User: How does this starting nanobody sit on its target, the flagellar protein FliT from Burkholderiaceae?

Target sequence: MDQSDYVLRLAMRVRQAIAKCDFDALVCLNVEVHDIVSNMATGTALTVAELEALRLLTIAHRVAISLLEIESERLIDAMNDLNDRRGAWQAYAAQGSQQ

Starting nanobody: EVQLVESGGGLVQPGRSLTLSCAASGFTVSDYFMGWYRQAPGKQRELVAAILGRLTGYADSVKGRFTISRDNAKNSIYLQMNSLRPEDTALYYCARESLETRSPPPVWGQGTQVTVSS

Backbone model:
């Protein structure tokens, strides 16, 4: 059975999650993308419709990965800022206790 | 400059074989969706074979007769056309499609004519 309809719908779901910045959905969709691509890679030659659908999925998936990487870096930066502020409060509290 | 140059077309008898070549410059073929399209007079252009990474795909009308391949060292793709039929007569184009957001338009070669006739 030609899987082009499933792959196209998956690409649309990825694009919708991108538009909503739905990072929880993007993480789950990333797993689903990996699974379908792995499955299609083990078979015989595909139809051109399947391969065209995979191109569209690849475009959407690359945007999704980029967004996830940007969000991960933002969260890491935010955590580092919290740690820096905590260190300053700890140093301030230690100064106050000297005296 | 990005360019695609097709070659290998010609006039052949039904049942014979041809190999089309597409030499690319200005980009790396393995990074893109690459395809062979054909357009017969009075018909719409149709994708007959494509390659994406290690995956290949074919239109039903050519499956089992045509084989797309890629040579990364020569930065080229090929279309091996076996058991040619008169309905395969068309102008054959190599094309590149982007895998990036905000994709540029497809890049086309000028085409190479394949004529299958007795």
């Amino acid at each position: 059975m030609d899987q082009s309809d499933y792959v196209l719908r998956l690409a649309m779901r990825v694009r919708q999650a991108i538009a909503k910045c739905d990072f929880d959905a993007l993480v789950c969709l990333n797993v689903e993308v990996h699974d379908i691509v792995s499955n299609m890679a083990t078979g015989t030659a595909l139809t051109v419709a399947e391969l065209e659908a995979l191109r569209l999925l690849t475009i959407a998936h690359r945007v999704a990965i980029s967004l996830l990487e940007i969000e991960s870096e933002r969260l890491i930066d935010a955590m580092n800022d919290l740690n820096d502020r905590r260190g300053a409060w700890q140093a301030y509290a230690a100064q106050g206790s000297q005296q | 400059e990005v360019q695609l140059v097709e070659s290998g077309g010609g006039l052949v008898q039904p049942g014979r074989s041809l190999t089309l070549s597409c030499a690319a410059s200005g980009f790396t073929v393995s990074d893109y969706f690459m395809g062979w399209y054909r357009q017969a007079p009075g018909k719409q252009r149709e994708l007959v074979a494509a390659i994406l990474g290690r995956l290949t795909g074919y239109a039903d009308s050519v499956k089992g007769r045509f084989t797309i391949s890629r040579d990364n060292a020569k930065n080229s793709i090929y279309l091996q056309m076996n058991s040619l039929r008169p309905e395969d007569t068309a102008l054959y184009y190599c094309a590149r499609e982007s895998l990036e957001t905000r994709s540029p338009p497809p890049v086309w070669g000028q085409g190479t004519q394949v004529t299958v006739s007795s």

Reply: It lies across a loop and the following helix. Numbering runs sequentially along each chain. In the binder's CDR2, T56 and Y58 form backbone-to-backbone hydrogen bonds with target L46, and Y58 also bonds to target V48 and rests on A45. Binder L55 meets target A41, L46 and L51, while binder L52 meets target L51 and L54.

F33 in CDR1 covers target L51, E52 and R55, and framework L47 touches target V48 and E52. In CDR3, E97 forms a salt bridge with target R55, L99 lies against target R55 and R62, and T101 reaches target V63.

All structures and binding effects here are computational judgments, not measurements.

User: Take that design as the reference. What affinity change is expected for S98→Q/L99→W?

Reply: In CDR3, S98 grazes target R55 and I59, and L99 rests on target R55 and R62. A large decrease is expected. The variant has no reliable modelled pose, so its contacts are unknown. Both side chains grow and may crowd the helix, but neither can be blamed individually.

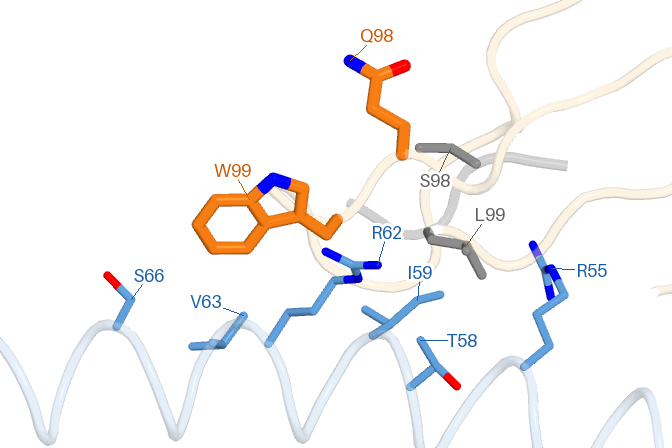
S98→Q/L99→W near target R55, I59 and R62, with old side chains gray, new ones orange and target residues blue. These views use one predicted model apiece and draw its polar contacts as dashes; the text follows the consensus of the predictions, so the two can differ.

User: Would you classify G57→R/S103→F as enhancing, neutral or detrimental?

Reply: G57 in CDR2 lightly touches target L46, T47, V48 and L51, and S103 in CDR3 brushes target I59. The pair is predicted to be strongly detrimental, with no dependable placement. Arginine may not fit where glycine comes so near the target loop, although the phenylalanine could also contribute.

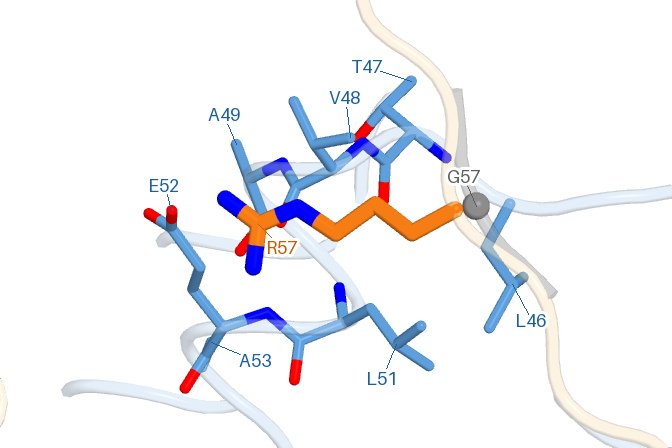
G57→R laid onto the reference pose, beside target L46, T47, V48 and L51.

User: I'm curious whether L52→R/Y58→G holds the target more firmly than the reference does.

Reply: Both are in CDR2, where L52 contacts target L51 and L54, and Y58 sits on target A45 while bonding to the nearby backbone. No, the predicted hold is far weaker, and the pose is uncertain. Putting a charge against leucines and removing an aromatic ring could each cost nonpolar contact.

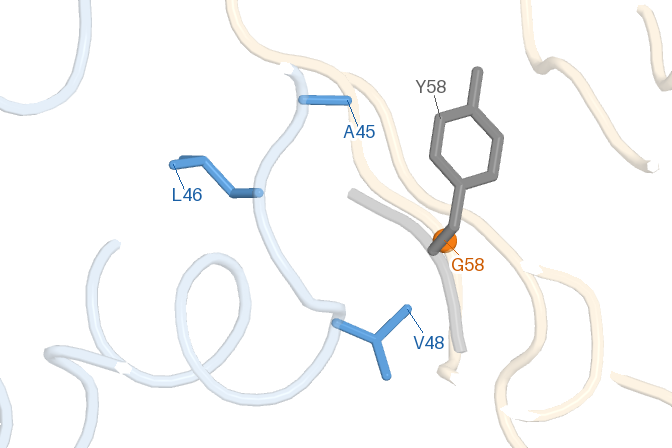
Y58→G superimposed on the reference pose, with target A45, L46 and V48.

User: Is I51→W harmful or helpful to the complex?

Reply: Binder I51, in CDR2, makes only glancing contact with target L51. The swap is computed to be very harmful, and no clear arrangement emerges. So slight a contact hardly explains that; perhaps the bulky indole disturbs how CDR2 sits on the nanobody's own core.

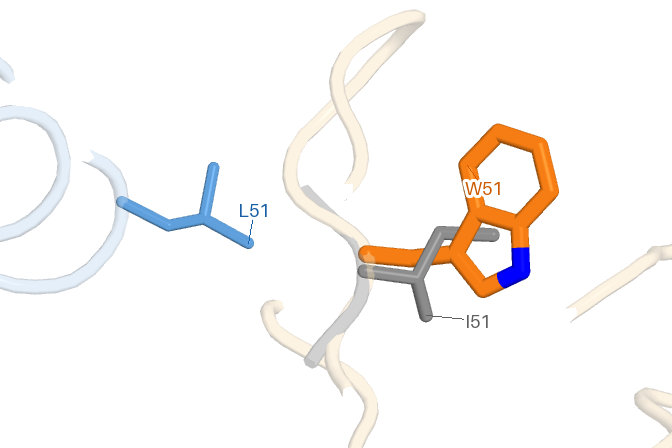
Binder swap I51→W next to target L51.

User: Quick question: does G57→P make it bind better?

Reply: Binder G57 skims target L46 to V48 and L51, between the backbone-bonding binder residues T56 and Y58. No, predicted binding is much worse, without a trustworthy pose. Proline restricts the backbone and, like the earlier arginine, adds bulk, so this position may need glycine's small size or flexibility.

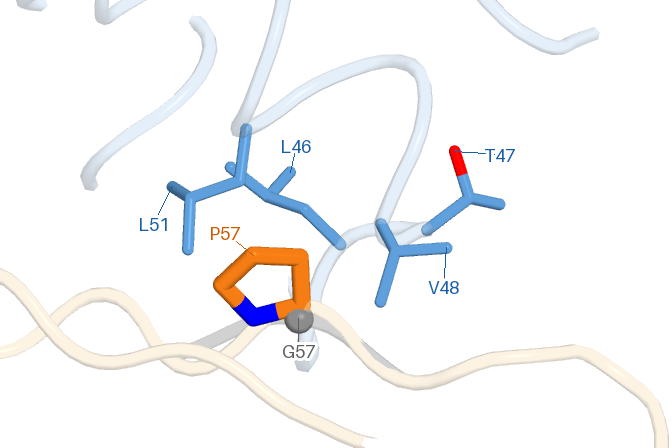
G57→P placed on the reference pose, near target L46, T47, V48 and L51.

User: How is A59→L expected to change affinity?

Reply: A59, at the end of CDR2, just reaches target V48. Expected affinity drops sharply, and the new contacts cannot be assigned. Leucine would suit a valine neighbor chemically, so the trouble may be a lack of room.

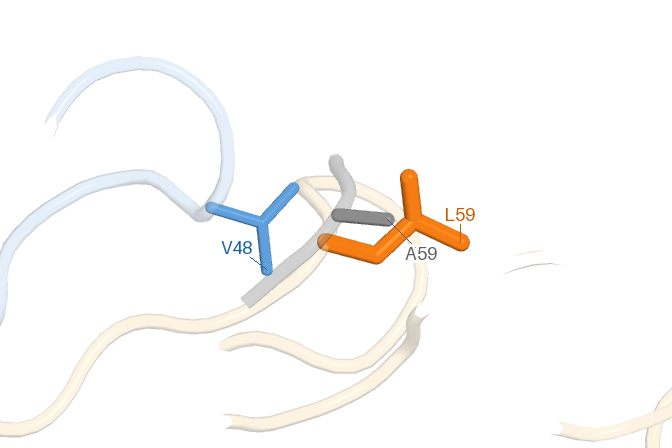
A59→L beside target V48.

User: Is Y58→H/L99→D enhancing, neutral or detrimental for affinity?

Reply: Binder Y58 lies on target A45 and pairs with the backbone of L46 and V48, while binder L99 meets target R55 and R62. The prediction is severely detrimental, leaving the pose unresolved. Aspartate might seem a match for arginines, but leucine probably uses their hydrocarbon stems. Histidine also offers a smaller, more polar ring, and the effects cannot be separated.

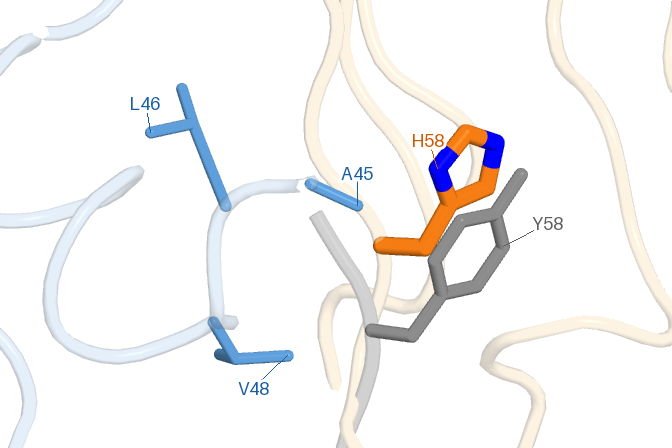
Y58→H with target A45, L46 and V48.

User: Does L99→V leave the target more firmly bound than the reference does?

Reply: This changes only the CDR3 leucine against target R55 and R62. No, it is modelled as far less firmly bound, with no convincing placement. Valine is still nonpolar but is shorter and branches closer to the backbone, which suggests that reach and shape matter here.

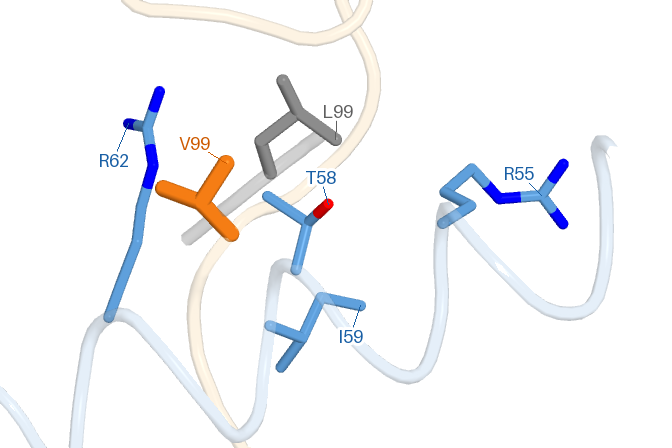
L99→V facing target R55, T58, I59 and R62.

User: Would L52→E/E100→M help or harm the complex?

Reply: Binder L52 nestles against target L51 and L54, and E100 in CDR3 only brushes target I59. The pair is predicted to harm it greatly, and the bound geometry is unclear. A carboxylate beside leucines is plausibly costly, as arginine may have been, though the methionine's part is unknown.

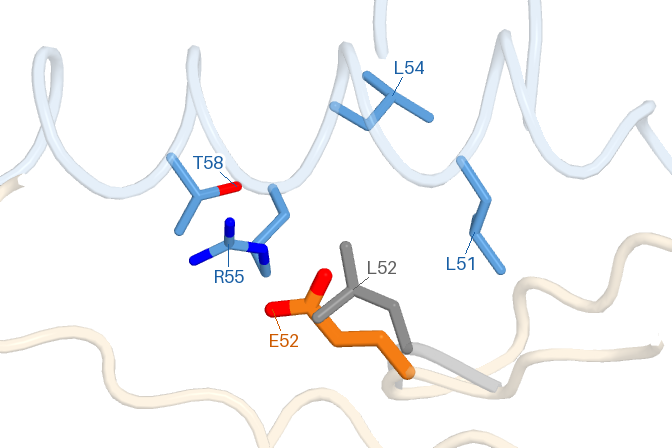
L52→E overlaid on the reference pose, near target L51, L54, R55 and T58.

User: Does Y58→R alone improve binding?

Reply: Binder Y58 covers target A45 and hydrogen-bonds to target L46 and V48. No, computed binding falls steeply, and no pose is dependable. Those bonds use the backbone, which arginine also has. Together with the glycine and histidine variants, this suggests that the tyrosine side chain helps hold that backbone in place.

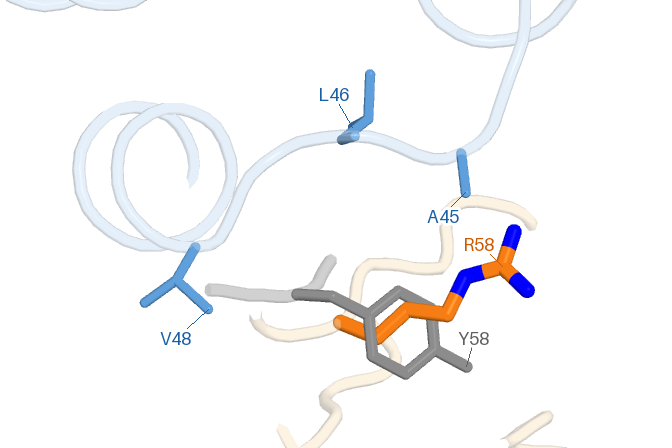
Y58→R alongside target A45, L46 and V48.

User: What is the expected affinity change for T101→I?

Reply: T101 in CDR3 leans on target V63. An increase is expected, so this variant becomes the reference. I101 touches the same valine, and replacing a hydroxyl with hydrocarbon probably gives a better nonpolar match.

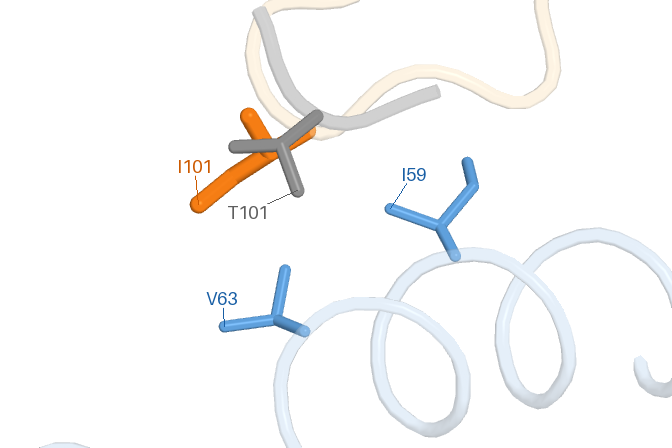
T101→I near target I59 and V63.

User: How would you classify F33→L/R54→L: enhancing, neutral or detrimental?

Reply: F33 in CDR1 spans target L51, E52 and R55, while R54 in CDR2 grazes target A41. The pair is modelled as heavily detrimental, with no settled pose. Leucine may fail to cover the helix as the flat ring does, but neither swap is isolated.

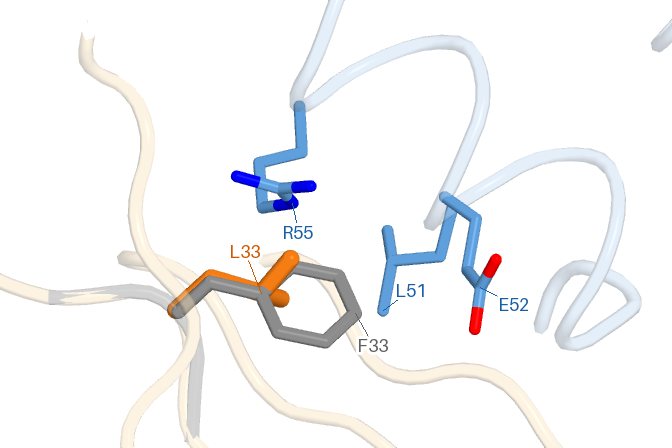
F33→L set onto the reference pose, against target L51, E52 and R55.

User: I wonder whether L99→Y gives a firmer hold than the reference.

Reply: In this reference, binder L99 contacts target T58 as well as R55 and R62. No, the predicted hold is much looser, and tyrosine's contacts cannot be read reliably. Variants with larger, smaller and charged residues here all fare poorly, pointing to a site that fits leucine closely.

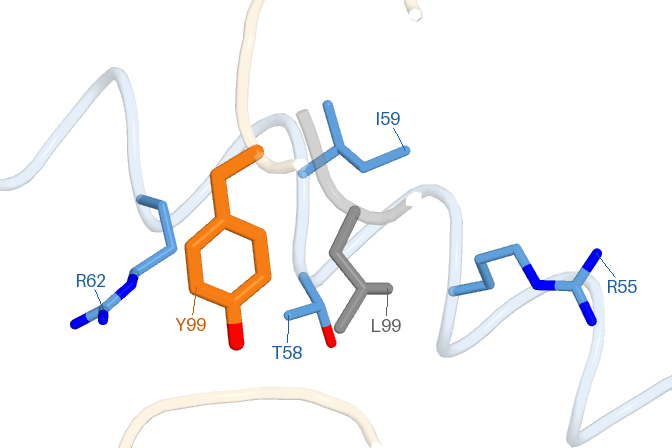
L99→Y among target R55, T58, I59 and R62.

User: Is E97→Q harmful or helpful?

Reply: E97 in CDR3 lies against target R55 and forms a salt bridge with it. The swap is predicted to be helpful and joins I101 in the reference. Q97 stays against the arginine without the salt bridge. The contacts alone don't explain the gain, though a neutral amide may be cheaper to partly bury than a carboxylate.

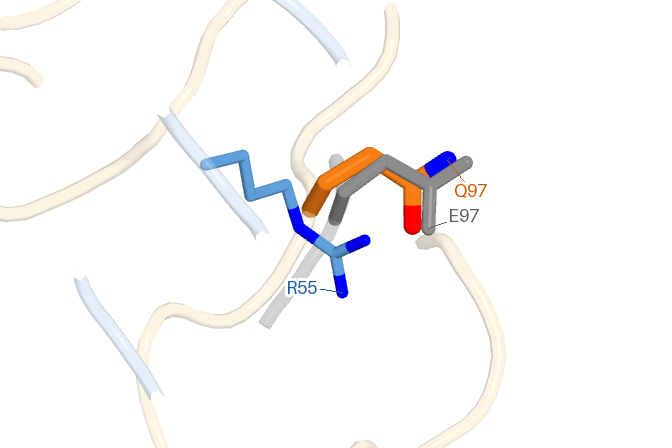
E97→Q beside target R55.

User: Briefly, does I101→T/R102→P make it bind better?

Reply: In CDR3, I101 rests on target V63, while R102 has no lasting target contact. Yes, predicted binding goes up, and this becomes the reference, retaining Q97. The restored T101 only grazes target I59, and P102 makes no consistent contact either. Proline may stiffen CDR3 in a useful shape. That is plausible because isoleucine outranks threonine in the earlier comparison, but this step changes both together.

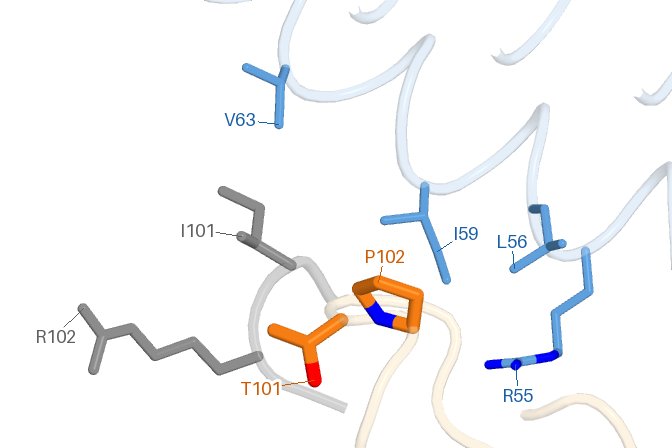
I101→T/R102→P with target R55, L56, I59 and V63.

User: What should S98→L do to affinity?

Reply: Binder S98 now makes a backbone hydrogen bond to target R55. A large decrease is predicted. L98 keeps that bond, and binder L55 even gains contact with target L51, so the contacts don't account for the loss. As with the earlier glutamine, a larger side chain may strain the loop.

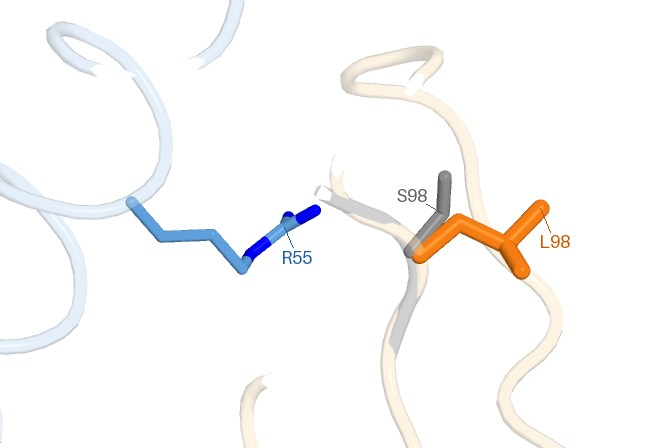
S98→L next to target R55.

User: Does A50→Y count as enhancing, neutral or detrimental?

Reply: A50, at the start of CDR2, lightly touches target V48 and L51. The computed effect is strongly detrimental, with no credible pose. Space that accommodates a methyl group is probably too tight for a phenol ring.

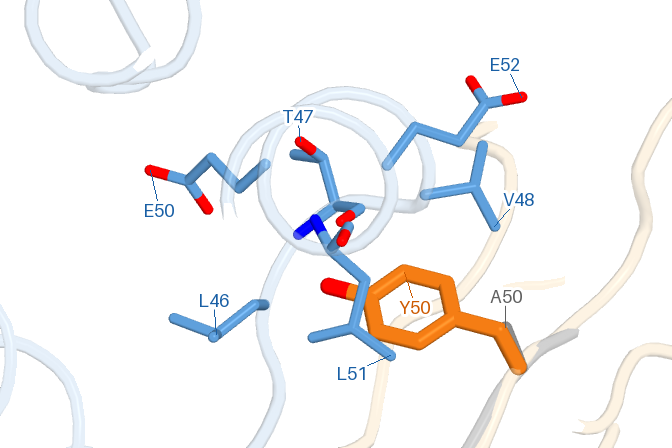
A50→Y mapped onto the reference pose, near target V48, L51 and E52.

User: With L52→R by itself, is the target held more firmly than by the reference?

Reply: Binder L52 still sits against target L51 and L54. No, it is predicted to be held far less firmly, and the placement is unreliable. Arginine alone is enough for the loss here, supporting the inference that this leucine patch wants a nonpolar partner.

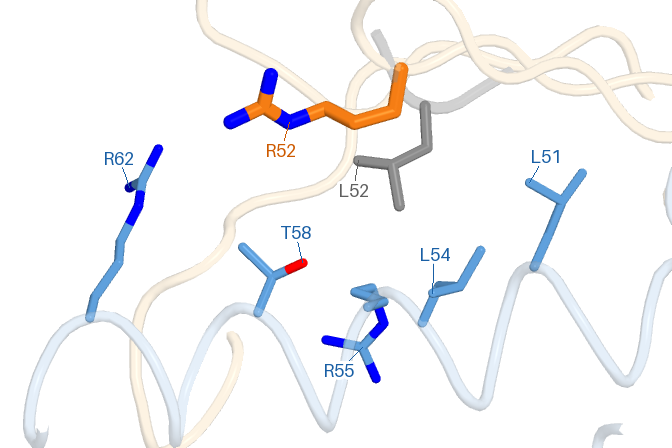
L52→R facing target L51, L54, R55 and T58.

User: Which design ranks best overall?

Reply: The one that differs from the start by E97→Q/R102→P. Its predicted binding is far better than the starting design's, and its interface is modelled with confidence.

Its sequence: EVQLVESGGGLVQPGRSLTLSCAASGFTVSDYFMGWYRQAPGKQRELVAAILGRLTGYADSVKGRFTISRDNAKNSIYLQMNSLRPEDTALYYCARQSLETPSPPPVWGQGTQVTVSS

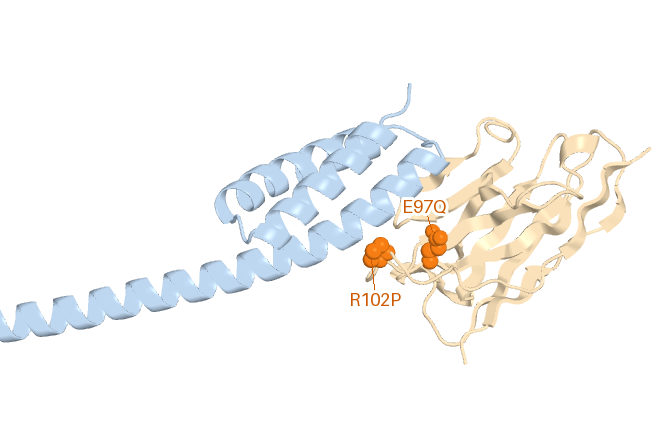
The whole final complex, with the target pale blue, the binder pale orange and the changed side chains Q97 and P102 as orange spheres.

User: What does this target want from a binder?

Reply: The predictions favor backbone pairing along the target loop and closely fitted nonpolar side chains on the helix. Binder T56 and Y58 supply the pairing around target L46 and V48, with glycine preferred between them and tyrosine at 58. The binder's aromatic F33 and leucines 47, 52 and 55 cover the surface around target L46, V48, L51 and L54, although the roles of binder L47, L55 and T56 rest on modelled contacts alone.

In CDR3, they favor neutral Q97 and small S98, both hydrogen-bonded to target R55 in the best design, and leucine at 99 against target R55, T58 and R62. Binder P102 may help through loop shape.

They argue against charge at binder position 52, extra bulk at 50, 51, 57, 59 and 98, and shorter or aromatic replacements at 99. A light contact need not mean spare room, and the target's arginines need not be met with acidic side chains.